The target is the HTH-type transcriptional regulator SinR from Planctomycetia.

Target sequence: MEKTEEHSDFCERVKARRQELGLTQVEMAERLGLTQSTYASIERGRYEPGLNQIYRVAAALETNIHELLPVAVKSEF

Starting nanobody, numbered sequentially along the chain: QVQLVESGGGLVQAGGSLRLSCAASGFILSTDRFHWYRQAPGKEREWVAAILAGGSSTHYADSVKGRFTISRDNAKNTVYLQMNSLKPEDTAVYYCNVRRLLDDTSAIDYWGQGTQVTVSS

Backbone model:
């Protein structure tokens, strides 16, 4: 499926950062108060998180929102 | 399979420095991640720092940022923790860990036996 560029890039960055930290999806889900399957849906792009959830994901990944979003994401906010 | 041996701990006065080493043997993947953890008497073990085995990506706990530096020697499969400006609250047993993700839902952890760091006031 063709990507929405910003959403696909976000999902890739989230997964890459999780792997960089050495975290399983189960552990990420625990940090977020989610089930593993719900978290996996976020990573795969089946769930489009709102701004509050994006901040929570960034915090759980021990990073800031700017590291997860492309430089040209201002039109989505 | 993966064995880890920490060294370099000891007694040091507050404000001093120590360099810990973690020598890894066995097969290390570039996607593995080295960690330092520490456990003070009567406290839970806490994460200190991390470095990617195949790169230079580093991360630190807030309590040690600016004072501790994690690095690795690619040729020797050895990771270091340079600890500067040491404080009595840094007193702990320091453990080396290698974390290997098997897939998105599972991982293996390898642990060393630890090295004692004691910072006197």
């Amino acid at each position: 499926m063709e990507k929405t560029e910003e959403h696909s890039d976000f999902c890739e960055r989230v997964k890459a950062r999780r792997q960089e930290l050495g975290l399983t999806q189960v552990e990420m889900a625990e940090r977020l108060g989610l089930t593993q399957s719900t978290y996996a849906s976020i990573e795969r792009g089946r769930y489009e998180p709102g701004l509050n959830q994006i901040y929570r994901v960034a915090a759980a990944l021990e990073t800031n929102i700017h590291e997860l979003l492309p430089v040209a994401v201002k039109s989505e906010f | 399979q993966v064995q880890l041996v920490e060294s370099g701990g000891g007694l040091v006065q507050a404000g001093g420095s120590l360099r810990l080493s973690c020598a890894a043997s066995g097969f290390i993947l570039s996607t593995d991640r080295f960690h330092w953890y520490r456990q003070a008497p009567g406290k839970e073990r806490e994460w200190v720092a991390a470095i990617l085995a195949g790169g230079s990506s580093t991360h630190y706990a807030d309590s040690v940022k600016g004072r501790f530096t994690i690095s690795r020697d690619n040729a020797k499969n050895t990771v270091y923790l340079q600890m500067n400006s040491l404080k009595p609250e840094d007193t702990a047993v320091y453990y080396c860990n290698v974390r290997r993700l098997l897939d998105d839902t599972s991982a293996i952890d390898y642990w060393g036996q630890g090295t004692q760091v004691t910072v006197s006031s």

Every structure and outcome here is a computational prediction, with no lab measurement behind it.

## Candidate 1

The starting nanobody, our first template, takes Arg33 to Trp, Ser57 to Ile and Ala107 to Ser. Arg33 lies against SinR's Glu20 and Leu21, hydrogen-bonding to the Glu20 backbone; Ser57 also bonds to Glu20, and Ala107 grazes target Thr24.

The predicted bond with SinR is far weaker than the template's. No reliable pose emerges, but losing polar partners for Glu20 may contribute.

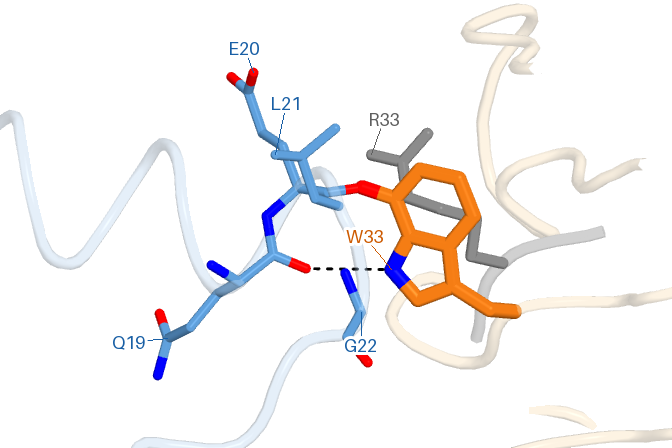
Arg33 to Trp beside target Glu20 and Leu21, with the old side chain gray, the new orange and the target blue. In every panel, a dashed line is a polar contact in that particular model; some don't hold up in repeat predictions, and the text doesn't count them.

## Candidate 2

Ser57 to Asp replaces the CDR2 hydrogen bond to target Glu20, and Ser106 to Gly removes a CDR3 side chain that brushes target Thr24.

Predicted binding is impaired, and the placement is uncertain. Aspartate could repel Glu20, while glycine could loosen the loop.

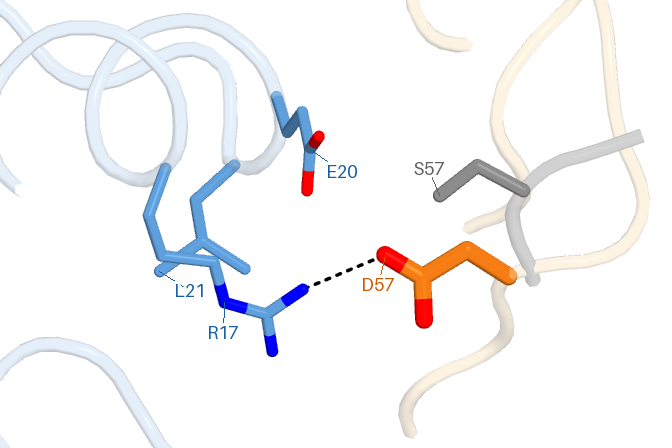
Ser57 to Asp near target Arg17, Glu20 and Leu21.

## Candidate 3

CDR3 takes Arg99 to Tyr, Thr105 to Leu and Ser106 to Gln. The originals respectively form a salt bridge with SinR's Glu27, rest against its Gln36 and skim its Thr24.

Estimated affinity falls far below the template's. Without a dependable pose I can only suspect the salt bridge, which tyrosine cannot make.

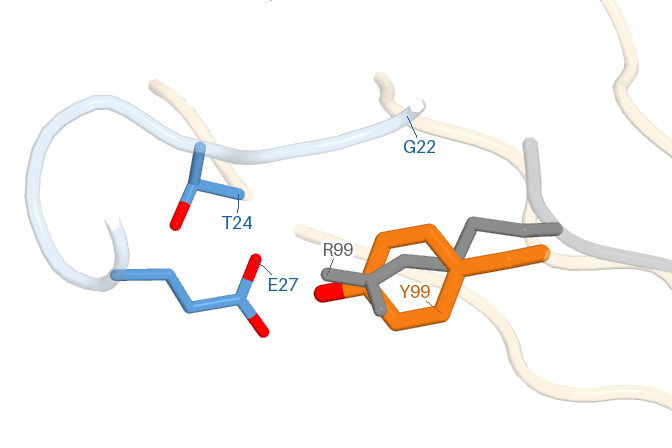
Arg99 to Tyr, overlaid on the template's pose, near target Gly22, Thr24 and Glu27.

## Candidate 4

Arg33 to Ile, beside target Glu20 and Leu21, comes with Asp104 to Ser and Ser106 to Met, the latter near target Thr24. Asp104 pairs with SinR's Arg18 and bonds backbone to backbone with its Gln25, though it sits near the like charge of its Glu43.

The modelled bond is weaker. The geometry is unresolved; giving up polar contacts in both CDR1 and CDR3 may be the cost.

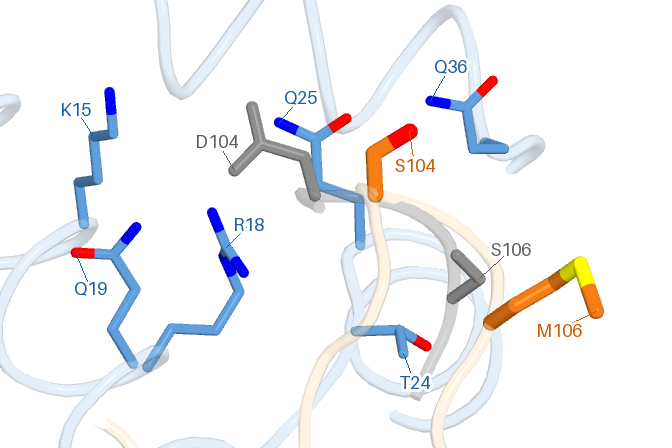
Asp104 to Ser and Ser106 to Met near target Arg18, Thr24 and Gln25.

## Candidate 5

Arg33 to Val and Ser57 to Arg alter the residues hydrogen-bonded to target Glu20. Asp104 to Asn neutralizes the partner of target Arg18.

Predicted binding improves, and this becomes the template. Arg57 forms a salt bridge with Glu20, Val33 lies against SinR's Glu20 through Gly22, and the nanobody's His35 and Trp47 reach target Leu21. Asn104 loses Arg18 but keeps target Gln25. The new charge pair and closer fit plausibly help, though no mutation is isolated.

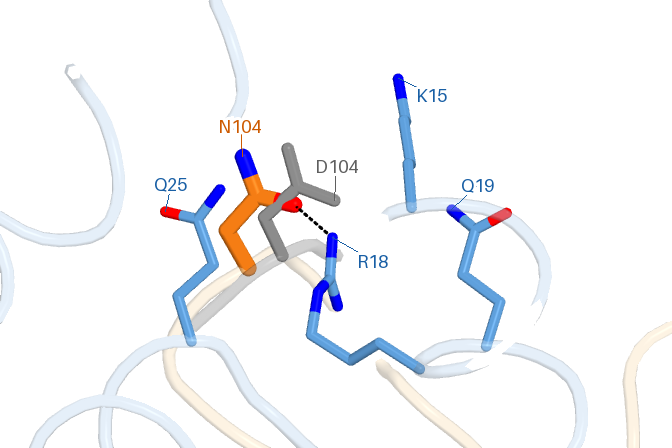
Asp104 to Asn near target Lys15, Arg18 and Gln25.

## Candidate 6

The mutations are His59 to Asn, Arg99 to Thr and Leu101 to Val. His59 hydrogen-bonds to SinR's Arg17 and Glu20, Arg99 pairs with its Glu27, and Leu101 covers its Gln19 and Gly22 through Thr24.

Estimated affinity is much lower, with no trustworthy pose. All three replacements are smaller and may fall short of their partners.

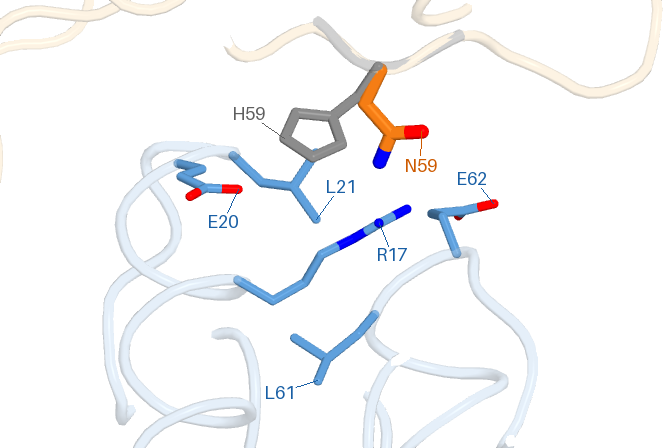
His59 to Asn, overlaid on the template's pose, near target Arg17, Glu20 and Leu21.

## Candidate 7

His59 to Trp enlarges the ring beside SinR's Arg17, Glu20 and Leu21. Thr105 to Asn changes the residue touching its Val26 and Gln36.

The computed bond is far weaker, and the nanobody finds no convincing position. A rigid indole may fit poorly here, but Asn105 could equally be responsible.

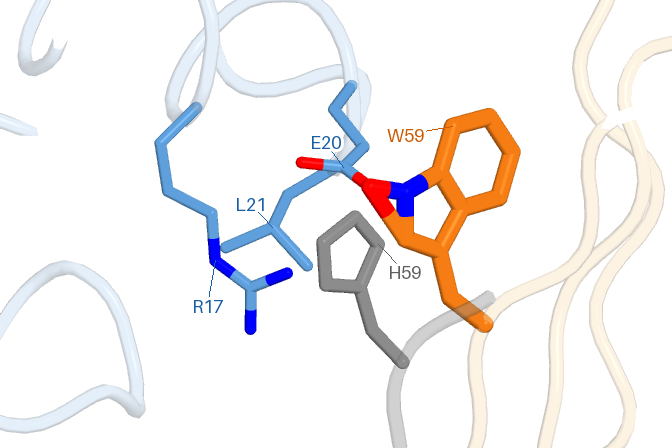
His59 to Trp near target Arg17, Glu20 and Leu21.

## Candidate 8

CDR3 takes Leu101 to Ile, Asn104 to Lys and Thr105 to Asp. On SinR, the originals respectively contact Gln19 and the Gly22 loop, Gln25, and Val26 with Gln36.

Binding is predicted to suffer. Ile101 loses Gln19, Asp105 loses Gln36, and the nanobody's Arg99 slips off Gly22. Lys104 gains Gln36 and a backbone bond to Val26, but its charge probably suits the neighborhood of target Lys15 and Arg18 poorly.

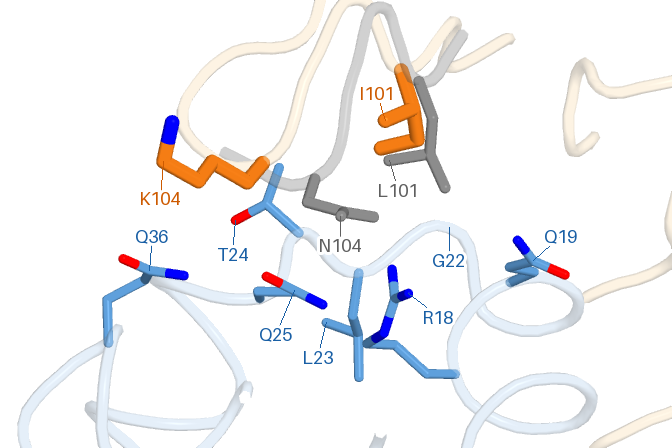
Asn104 to Lys and Leu101 to Ile near target Arg18, Gln19 and Gln25.

## Candidate 9

Asn104 to Asp restores the acid beside target Gln25, and Thr105 to Arg lengthens the residue against target Val26 and Gln36.

Estimated affinity rises, giving a new template. Asp104 forms salt bridges with SinR's Lys15 and Arg18, while Arg105 keeps only Gln36. The nanobody's Leu52 settles against target Glu20 and Leu21, and its Ala53 bonds to the Glu20 backbone as Val33 withdraws. Either the charge pairing or this reseating could explain the gain.

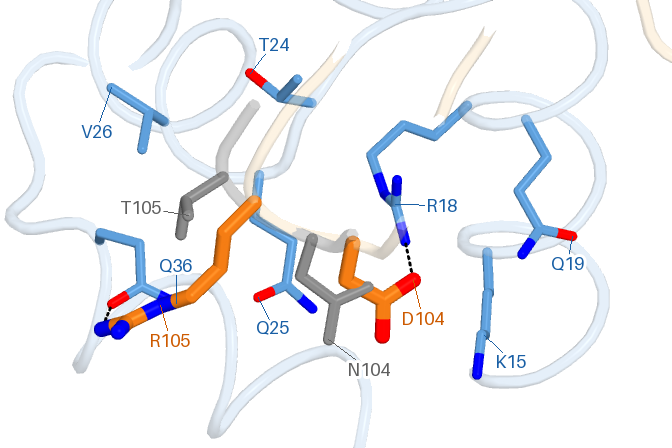
Asn104 to Asp and Thr105 to Arg near target Lys15, Arg18, Gln25 and Gln36.

## Candidate 10

Val33 to Thr changes a residue now just grazing SinR. Arg57 to Lys and Asp104 to Gln alter the salt bridges to its Glu20 and its Lys15 and Arg18.

The predicted bond is weaker. Lys57 merely touches Glu20, and Gln104 offers Arg18 a neutral hydrogen bond. The nanobody's Leu52 and Ala53 lose contacts, while His35 and Trp47 regain target Leu21, apparently too little to offset the missing salt bridges.

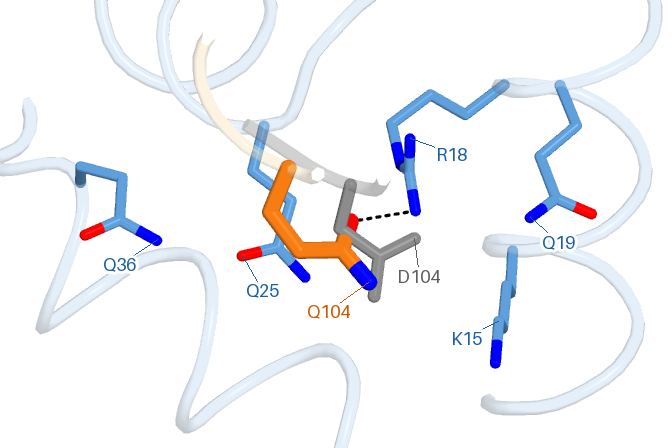
Asp104 to Gln near target Lys15, Arg18 and Gln25.

## Candidate 11

Here we have Ala53 to Asp, Leu101 to Phe and Arg105 to His. Ala53 bonds to SinR's Glu20 backbone, Leu101 covers its Gly22 loop, and Arg105 touches its Gln36.

Predicted binding is severely impaired, with no credible pose. Aspartate may repel Glu20, and phenylalanine may crowd the loop.

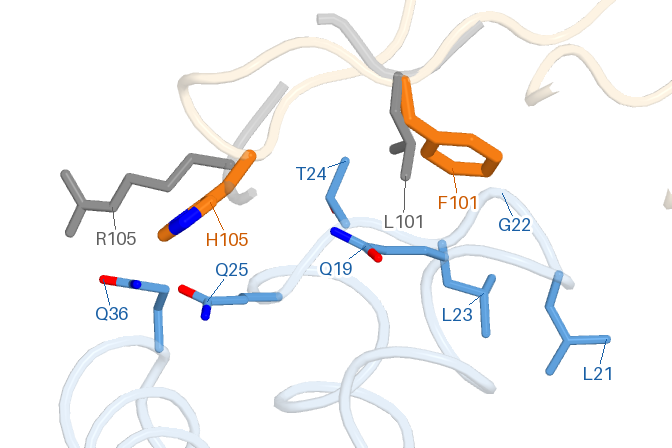
Leu101 to Phe and Arg105 to His, overlaid on the template's pose, near target Gly22, Thr24 and Gln36.

## Candidate 12

His59, now hydrogen-bonded to target Glu62, goes to Arg. Asp104, paired with target Lys15 and Arg18, goes to Asn.

Estimated affinity stays close to the template's, so the template stands. Arg59 forms a salt bridge with Glu62, while Asn104 trades its charge pairs for a hydrogen bond to Arg18. Gain and loss may cancel.

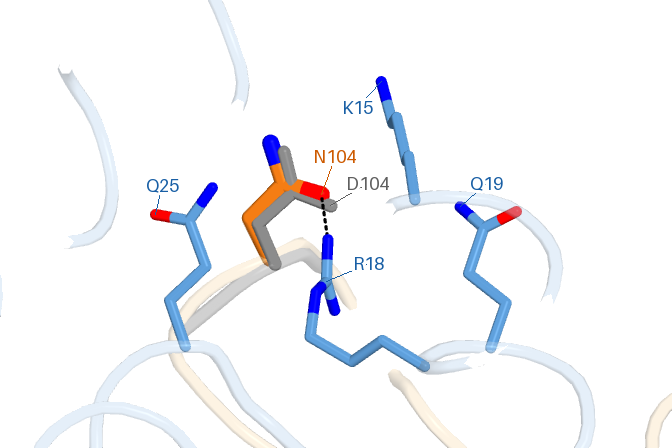
Asp104 to Asn near target Lys15, Arg18 and Gln25.

## Candidate 13

Leu52 to Phe and Arg105 to Trp introduce aromatics where the originals touch SinR's Glu20 and Leu21, and its Gln36, respectively.

The modelled bond is much weaker. Steric crowding is plausible, but the pose is too uncertain to locate it.

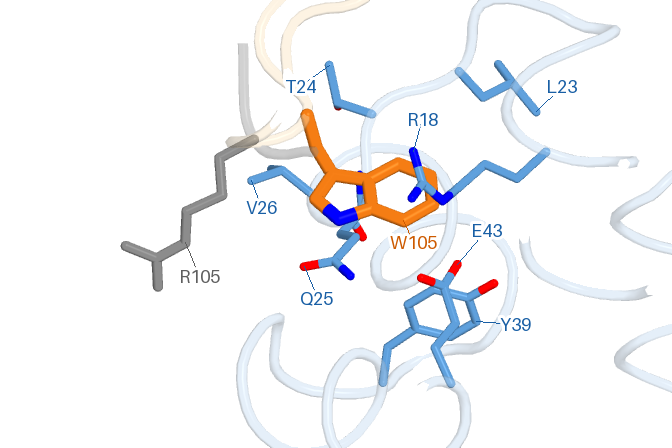
Arg105 to Trp, overlaid on the template's pose, near target Thr24, Gln25 and Val26.

## Candidate 14

Val33 to Ile enlarges a residue skimming target Glu20 through Gly22. Asp104 to Leu replaces the partner of target Lys15 and Arg18.

Predicted binding deteriorates sharply, leaving no reliable geometry. Leucine offers those charges no polar partner, which seems the likelier problem.

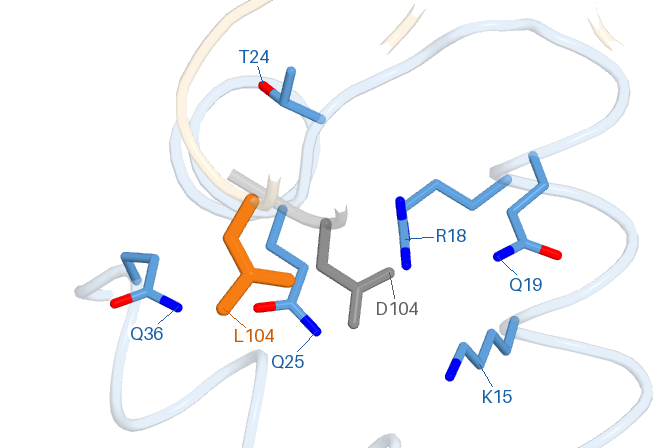
Asp104 to Leu, overlaid on the template's pose, near target Lys15, Arg18 and Gln25.

## Candidate 15

Arg99 to Asn replaces the residue bonded to SinR's Glu27 and Gly22 backbone. Leu101 to Glu changes its neighbor against the same target loop.

Estimated affinity is far lower, and the docking is unresolved. Asparagine cannot keep the salt bridge, and burying glutamate in leucine's place is probably costly.

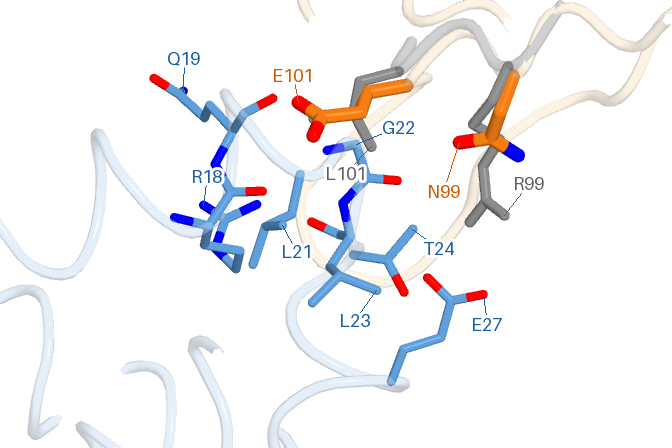
Leu101 to Glu and Arg99 to Asn, overlaid on the template's pose, near target Gly22, Thr24 and Glu27.

## Candidate 16

His59 to Arg again replaces the hydrogen bond to target Glu62, this time alongside Ser106 to Asn, at the fringe near target Thr24.

The predicted bond is stronger, and this becomes the template. Arg59 pairs with Glu62 despite the nearby positive charge of target Arg17; Asn106 remains peripheral. Comparison with candidate 12 suggests the new salt bridge pays when Asp104 stays, although Asn106 may contribute.

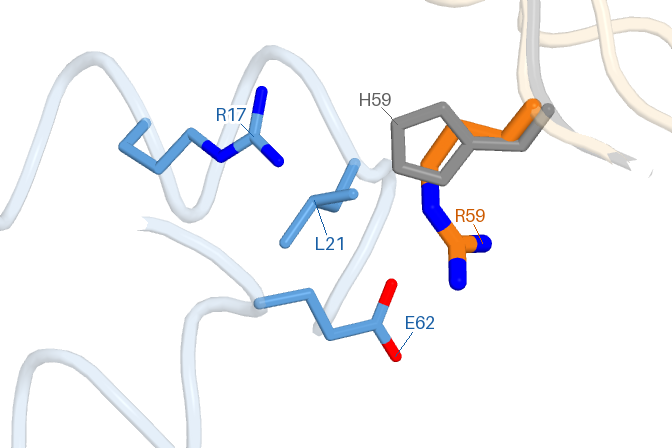
His59 to Arg near target Arg17, Leu21 and Glu62.

## Candidate 17

Val33 to Tyr enlarges a marginal contact with target Glu20 through Gly22. Arg57 to Leu and Asp104 to Asn uncharge the partners of target Glu20 and Arg18.

Predicted binding is badly impaired, without a dependable pose. Asn104 was tolerated earlier, so I suspect tyrosine's bulk or the loss of Arg57.

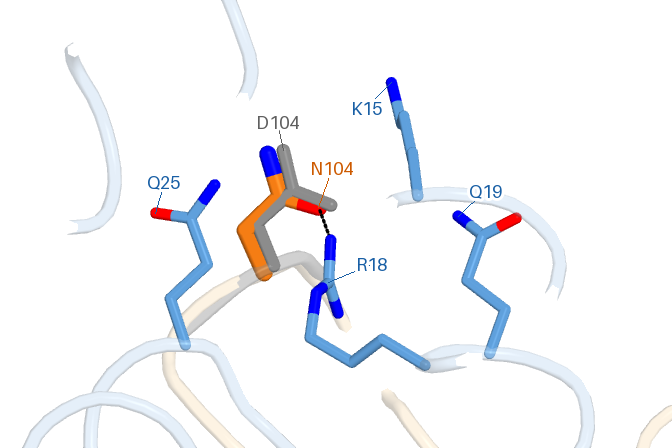
Asp104 to Asn near target Lys15, Arg18 and Gln25.

## What SinR wants

Candidate 16 is the best overall, predicted to bind far better than the start, with moderate confidence in its interface. It carries Val33, Arg57, Arg59, Arg105 and Asn106, with Asp104 restored.

Final sequence: QVQLVESGGGLVQAGGSLRLSCAASGFILSTDVFHWYRQAPGKEREWVAAILAGGSRTRYADSVKGRFTISRDNAKNTVYLQMNSLKPEDTAVYYCNVRRLLDDRNAIDYWGQGTQVTVSS

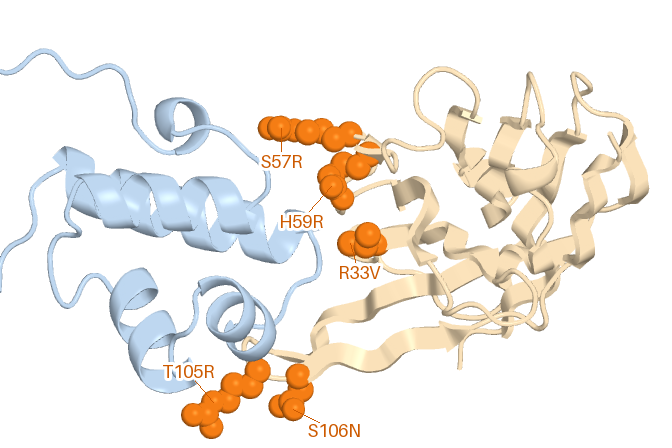
The final complex, with SinR pale blue, the nanobody pale orange and side chains differing from the start as orange spheres.

The predictions favor matched charges: nanobody arginines at 57, 59 and 99 facing SinR's Glu20, Glu62 and Glu27, and aspartate at 104 facing its Arg18, with asparagine a tolerable substitute. Between these, they favor Leu52 against target Glu20 and Leu21, and Leu101 over the target's Gly22 loop. Backbone bonds join Ala53 to target Glu20 and Asp104 to target Gln25, while Arg105 hydrogen-bonds to target Gln36.

Because mutations always came in groups, individual preferences remain inferences. The predictions argue against acids near target Glu20, replacing Arg99 or Leu101, lysine or leucine at nanobody position 104, and large aromatics at its positions 33, 52, 59 and 105.